The antibody covers a face of the KTSC domain-containing protein from Pseudomonadota where strands, a helical stretch and neighbouring loops meet, mixing aromatic side chains with asparagines and exposed backbone. All structures and binding outcomes here come from computation, not experiment.

Target sequence: MKRRRVDSTNITSIGYDERTKILEIEFNSGSTYQYNNVPVSEYIKLINADSVGKHFHQNIKNNYGFKKL

Starting antibody Fv: VH: EVHLVESGGALVKPGGSLKLSCAASGFTFSNSQMSWVRQTPDKRLEWVATIYGKGGTTYYPDSVKGQFTISRDNAKNTLYLQMSSLKSEDTAMYYCSIHNDYGMEYWGQGTSVTVSS VL: DVLMTQTPLSLPVSLGDQASISCKSSQSIPNDPFQDDLEWYLQKPGQSPKLLVYKISNRLSGVPDRFSGSGSGTDFTLKISRVEAEDLGTYYCFQSAYQPSAFGGGTKLEIK

Computed backbone of the complex, before any changes:
Amino acid sequence: MKRRRVDSTNITSIGYDERTKILEIEFNSGSTYQYNNVPVSEYIKLINADSVGKHFHQNIKNNYGFKKL
Amino acid sequence: EVHLVESGGALVKPGGSLKLSCAASGFTFSNSQMSWVRQTPDKRLEWVATIYGKGGTTYYPDSVKGQFTISRDNAKNTLYLQMSSLKSEDTAMYYCSIHNDYGMEYWGQGTSVTVSS
Amino acid sequence: DVLMTQTPLSLPVSLGDQASISCKSSQSIPNDPFQDDLEWYLQKPGQSPKLLVYKISNRLSGVPDRFSGSGSGTDFTLKISRVEAEDLGTYYCFQSAYQPSAFGGGTKLEIK
């Protein structure tokens, strides 16, 4: 999945596939995670957030299941 | 503040079915990751199901996959565990819990399930 | 699936002793931002389990500073510097870095 770099202390890059509704996040640790059933509206809110890390923590972490790659 | 109450535990015969409930209050239920955890008579803890908030994804260990179904009713603030084809090894205290930023900080008091002839 | 192995299964102590509980995972547990990874729970007799330590080493608010978690990779430790009567019960490690999540087998802390 193609990812865009973001300005965050904890997140390096974010990608999204609208067809599969998979959100992919590369953390500054070098690890990559995929999040399931994420609507495009949630992705748009995440990439436009004042703090991407805070938005992830508050809105993504407990709402969407994940797979560590 | 956060309050969880499990119910529906019973004595059932092998092969039977049972549906557990967890009534929840004091938090935004629809945004919460919640789990069922069981404790067998030997005091081992086993995580048996998780359901996520808005995305609705569920996870199970292989030991109960296809046998247990976790579900939620956001209008009633209630979590469920549907159990089928019950076996003696399913005898346990069943807890519901909420995952927050720290982990499973809040637990109910449990409901007892006994599977016996 | 990740297997969590705790030792010892039973840990008899005198009050005031240091106690040390080991948890070993069959697979390395990452320490990634925002991700749950390794937690410690205490279940006192007649009570539901309670979260003590999250993200390997962080004490939940209200947990005494005599509890300390440490470790990385596959090897994790919970230490109690001076055991008090309210610390007695069964301790469980829990990994949630991978699905399915898993508990360790438990360690019973009890008086000699």

Heavy-chain residues carry the prefix H:, light-chain residues L:, and target residues none; numbering runs sequentially along each chain. At the outset, CDR-H2 lies along Asn62 to Phe66, while CDR-L1 sets L:Phe34 among Phe27, Phe56 and His57. Each step is compared with the parent, the best design so far.

The first step puts serine in place of H:Gly55 and methionine in place of L:Gln35. The pair is expected to hurt binding badly. In CDR-H2, the serine still bonds to Asn63 but loses glycine's backbone hydrogen bond to Asn37. In CDR-L1, methionine reaches Phe56 and Phe66 but gives up glutamine's hydrogen bond to Tyr35. Either loss could matter, and the parent stays.

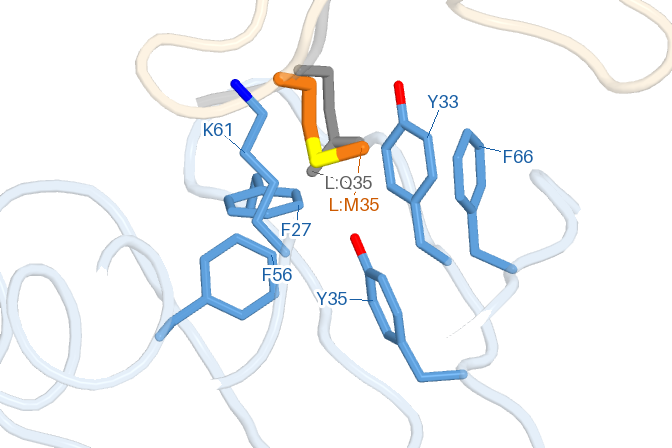
Methionine in place of L:Gln35 near Phe27, Tyr33, Tyr35, Phe56 and Phe66, with the old side chain gray, the new one orange and target residues blue. The close-ups each come from a single predicted structure, whose polar contacts are dashed; the text goes by what most predictions agree on, which may be fewer bonds.

Step two tries arginine in place of H:Gln33 and leucine in place of L:Ala97, which is expected to help. Alanine hardly reached the target from CDR-L3, whereas leucine packs against Tyr33, a plausible hydrophobic gain. The CDR-H1 arginine keeps glutamine's hydrogen bond to Asn62, though it brings positive charge near Lys61. H:Asp101 also gains bonds to Lys61 and Asn62. Both edits enter the parent.

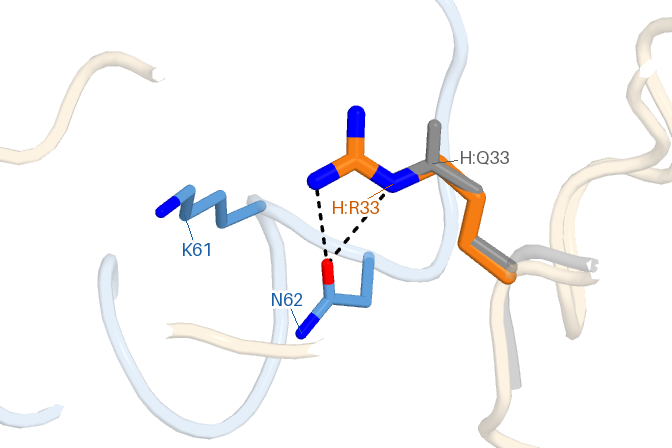
Arginine in place of H:Gln33, beside Lys61 and Asn62.

With glutamine back in place of H:Arg33 and methionine in place of L:Gln35, the expected effect is to hurt binding. The restored glutamine only grazes Asn62, and methionine again trades the Tyr35 bond for wider aromatic contact. Removing the like charge near Lys61 is not enough to carry this pair, so arginine remains.

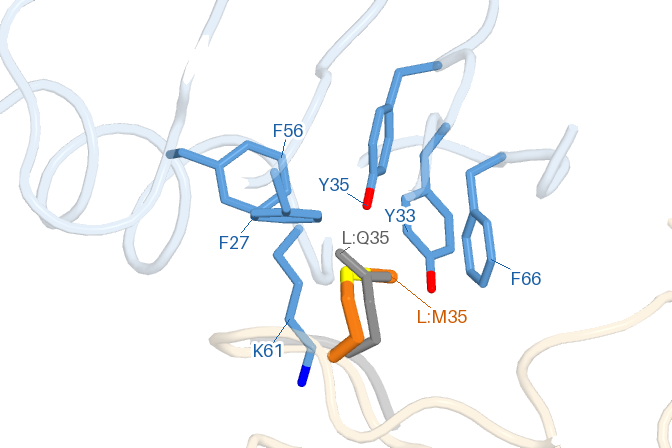
Methionine in place of L:Gln35, among Phe27, Tyr33, Tyr35, Phe56 and Phe66.

Next come glutamate in place of H:Asp101 and asparagine in place of L:Asp32. These should hurt considerably, by the prediction. The longer CDR-H3 side chain loses aspartate's bonds to His57 and Asn62. In CDR-L1, asparagine holds Tyr33 but lets go of Ser29 and Ser31, perhaps because a carboxylate accepts hydrogen bonds from clustered hydroxyls better than an amide does. Neither edit is kept.

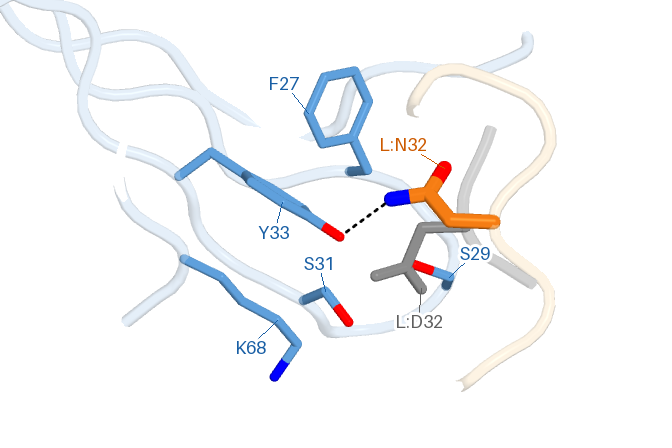
Asparagine in place of L:Asp32, with Ser29, Ser31 and Tyr33.

Asparagine in place of H:Gly56, together with glycine in place of L:Ser96, is expected to hurt. Neither position makes much contact before or after. However, H:Lys54 and H:Gly55 lose bonds to Asn63, and H:Thr57 loses its bond to Asn37. Glycine permits unusual backbone angles, so replacing it may disturb the CDR-H2 turn. The parent is unchanged.

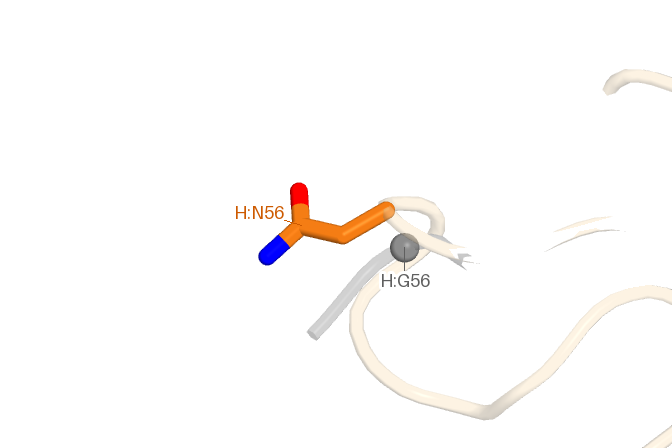
Asparagine in place of H:Gly56, with no target residue close enough to draw.

Step six combines histidine in place of H:Arg33 with leucine in place of L:Phe34, and is expected to hurt a great deal. The shorter histidine scarcely reaches Asn62, and CDR-H2 loses its backbone bond to that residue. Leucine touches the same hydrophobic patch as phenylalanine, but may fill it less well, and the backbone bond to Lys61 disappears. Both edits are dropped.

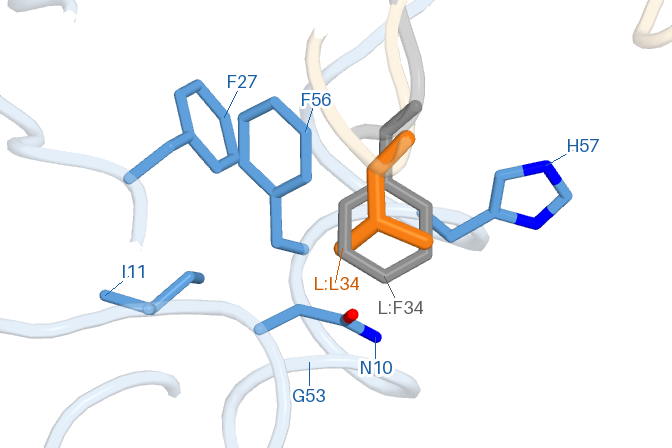
Leucine in place of L:Phe34, among Asn10, Phe27, Gly53, Phe56 and His57.

For threonine in place of L:Asp32 and alanine in place of L:Ser96, the expectation is that binding is severely hurt. Threonine makes none of aspartate's hydrogen bonds to Ser29, Ser31 and Tyr33, while L:96 merely brushes Phe66 either way. The lost hydroxyl network is the likelier cause, and the parent stands.

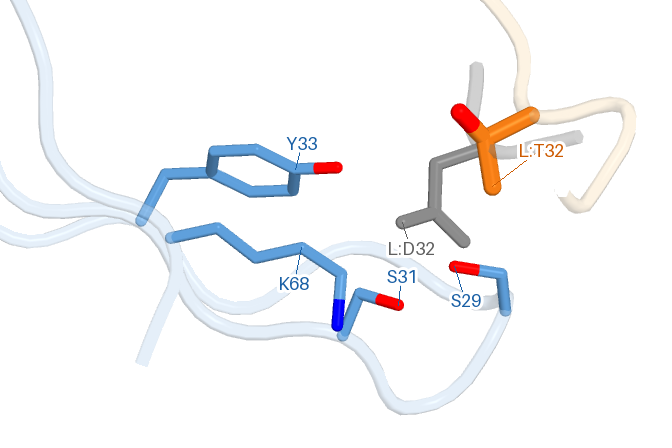
Threonine in place of L:Asp32, near Ser29, Ser31, Tyr33 and Lys68.

Step eight brings threonine in place of H:Asn31 and tryptophan in place of L:Gln99. Together they are expected to help. The glutamine had no stable contact in the parent, but tryptophan packs on Phe66 and hydrogen-bonds to its backbone. An indole suits such a site, offering both a broad ring and a donor. H:31 stays peripheral in CDR-H1, so tryptophan probably contributes more. This design becomes the parent.

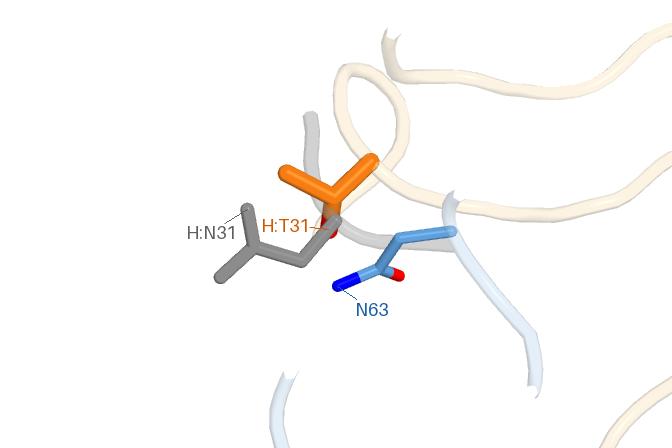
Threonine in place of H:Asn31, near Asn63.

Glycine in place of H:Thr31 and threonine in place of H:Asp101 are expected to make little difference. H:31 remains at the fringe of Asn62 and Asn63. The new threonine rests on His57 without aspartate's hydrogen bonds to His57 and Asn62, suggesting that those bonds are dispensable here. The parent is retained.

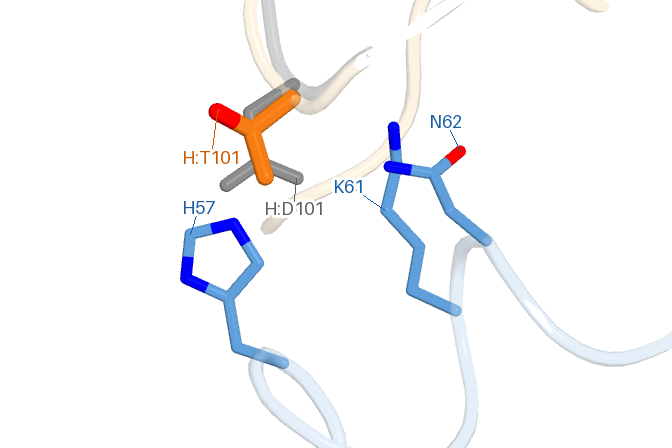
Threonine in place of H:Asp101, beside His57, Lys61 and Asn62.

Step ten pairs tryptophan in place of H:Tyr52 with lysine in place of L:Tyr98, a combination expected to hurt sharply. Tryptophan gains Phe66 and a bond to the Tyr64 backbone, but leaves Asn62, and H:Tyr59 comes off Gly65. In CDR-L3, tyrosine packed on Lys68, whereas lysine finds no lasting partner, possibly through charge repulsion. Both tyrosines stay.

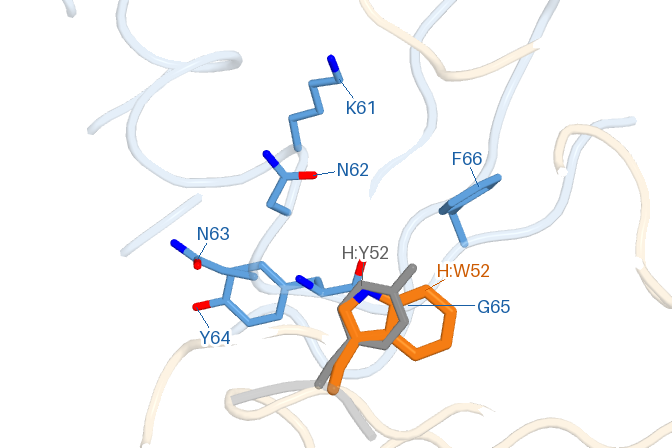
Tryptophan in place of H:Tyr52, along the stretch from Lys61 to Phe66.

Serine in place of H:Asp101 and methionine in place of L:Gln35 should leave predicted binding about level. Serine makes only glancing contact where aspartate bonded to His57 and Asn62, and methionine once more swaps the Tyr35 bond for aromatic packing. Unless the edits offset each other, methionine is tolerable, which casts suspicion on its partners in steps one and three. Neither is adopted.

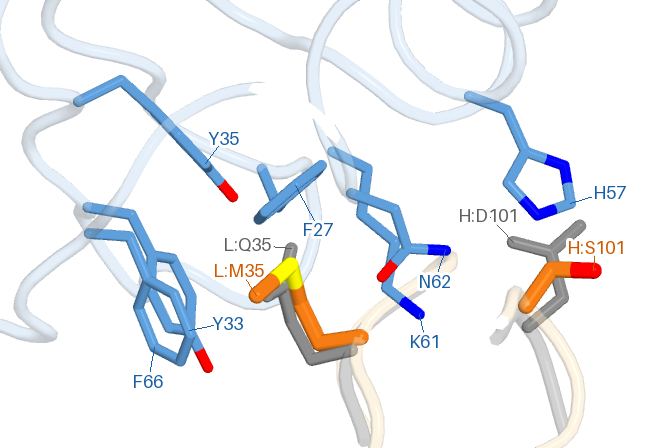
Methionine in place of L:Gln35 and serine in place of H:Asp101, with Phe27, Tyr33, Tyr35, His57, Asn62 and Phe66.

Step twelve uses serine in place of H:Thr31 and asparagine in place of H:Asp101. The change is expected to help. Asparagine keeps aspartate's size and its bond to Asn62, but can also donate hydrogen bonds, and it engages the His57 backbone. The position's own backbone bonds to Lys61, and H:Gly53 regains its bond to Asn62. Since H:31 still hardly touches the target, asparagine is the likelier contributor. Both edits pass into the parent.

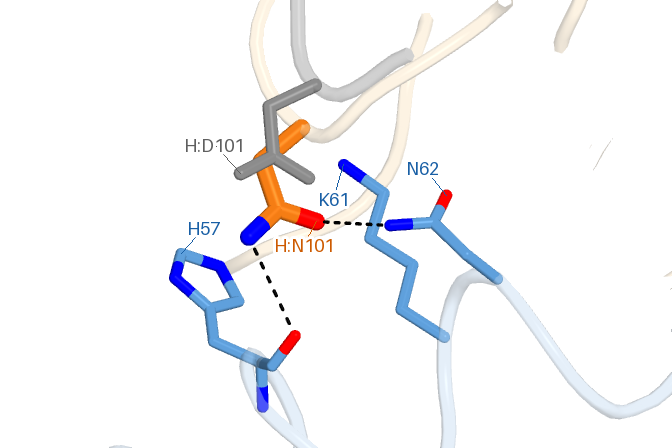
Asparagine in place of H:Asp101, beside His57, Lys61 and Asn62.

Histidine in place of H:Tyr52, with phenylalanine in place of L:Asp32, is expected to hurt greatly. The complex cannot be modelled with confidence, so its contacts are unknown. The edits shrink the ring that lay along Asn62 to Gly65 and put a nonpolar group where aspartate met hydroxyls; either might unseat the antibody. The parent stays.

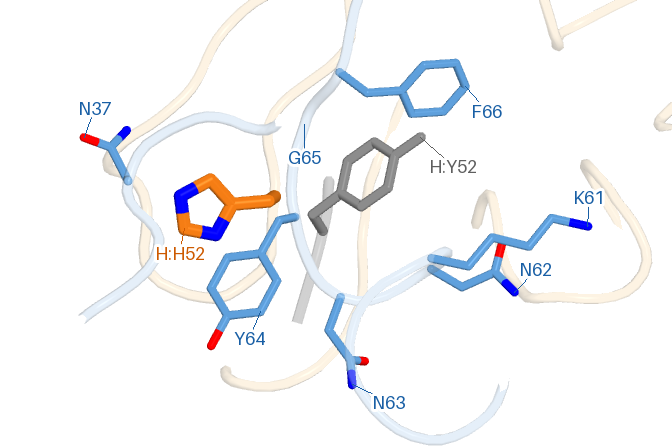
Histidine in place of H:Tyr52, shown with Asn37 and Lys61 to Phe66.

Then come aspartate in place of H:Tyr59 and serine in place of L:Pro33, which are expected to hurt heavily. The CDR-H2 tyrosine packed on Gly65 and bonded to Asn36 and the Phe66 backbone, while the CDR-L1 proline packed on Asn10 and Phe27. Neither small polar replacement holds a contact, and losing proline may also loosen its loop. Both are discarded.

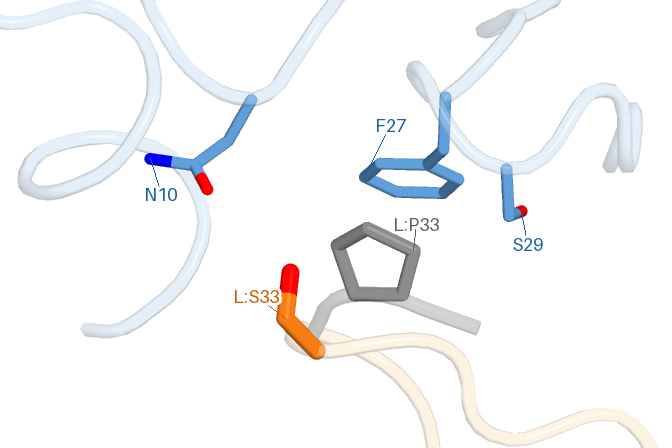
Serine in place of L:Pro33, near Asn10, Phe27 and Ser29.

Step fifteen places alanine at H:Ser32 and tryptophan in place of L:Phe34. The expected result is to hurt binding. Serine only skimmed Asn62 from CDR-H1, and alanine has no consistent contact. Tryptophan keeps most of phenylalanine's neighbours but loses Ile11 and, as leucine did, the backbone bond to Lys61. CDR-H2 also loses bonds to Asn62 and Asn63. The larger ring may shift the fit, and neither edit is kept.

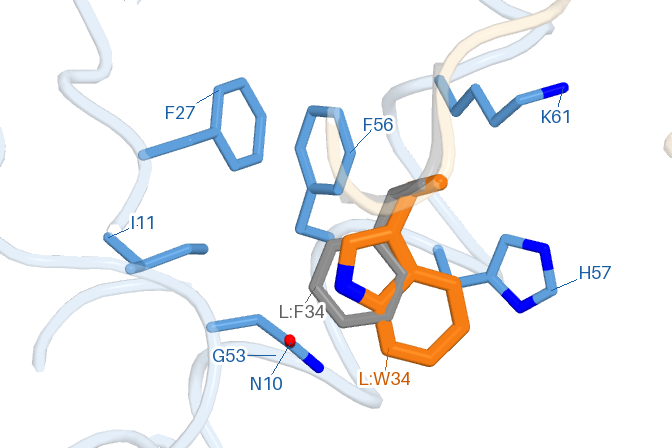
Tryptophan in place of L:Phe34, with Asn10, Ile11, Phe27, Phe56, His57 and Lys61.

The best design overall is that of step twelve, carrying H:Ser31, H:Arg33, H:Asn101, L:Leu97 and L:Trp99. It has a confidently modelled interface and is predicted to bind far better than the starting antibody.

Final sequence: VH: EVHLVESGGALVKPGGSLKLSCAASGFTFSSSRMSWVRQTPDKRLEWVATIYGKGGTTYYPDSVKGQFTISRDNAKNTLYLQMSSLKSEDTAMYYCSIHNNYGMEYWGQGTSVTVSS VL: DVLMTQTPLSLPVSLGDQASISCKSSQSIPNDPFQDDLEWYLQKPGQSPKLLVYKISNRLSGVPDRFSGSGSGTDFTLKISRVEAEDLGTYYCFQSLYWPSAFGGGTKLEIK

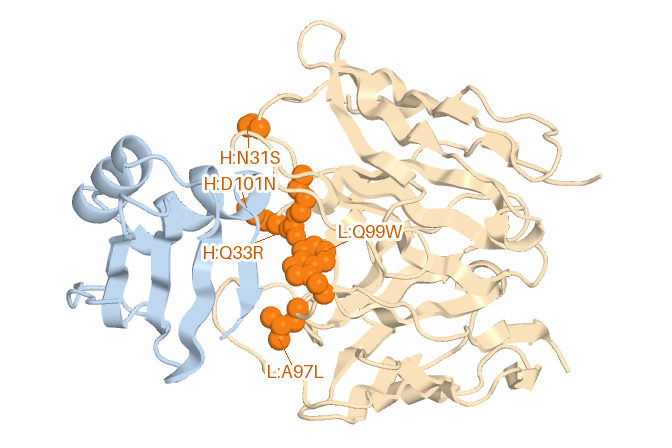
The whole final complex, with the target pale blue, the binder pale orange and side chains that differ from the start as orange spheres.

Because the edits came in pairs, preferences at single positions are inferences. The predictions favor keeping the CDR-L1 core: L:Asp32 for the hydroxyls of Ser29, Ser31 and Tyr33, L:Pro33 against Phe27, and L:Phe34 in the patch around Phe56. Along Asn62 to Phe66, they favor rings at H:Tyr52 and H:Tyr59, glycines at H:55 and H:56, and the long hydrogen-bond donor H:Arg33.

Predicted gains come with larger hydrophobic side chains in CDR-L3, L:Leu97 on Tyr33 and L:Trp99 on Phe66, and with a short amide at H:101 between His57 and Asn62. H:31 appears permissive, and L:35 may accept methionine. The predictions argue against lengthening H:101 to glutamate, pointing lysine toward Lys68, resizing the established aromatic anchors, or giving up the carboxylate at L:32.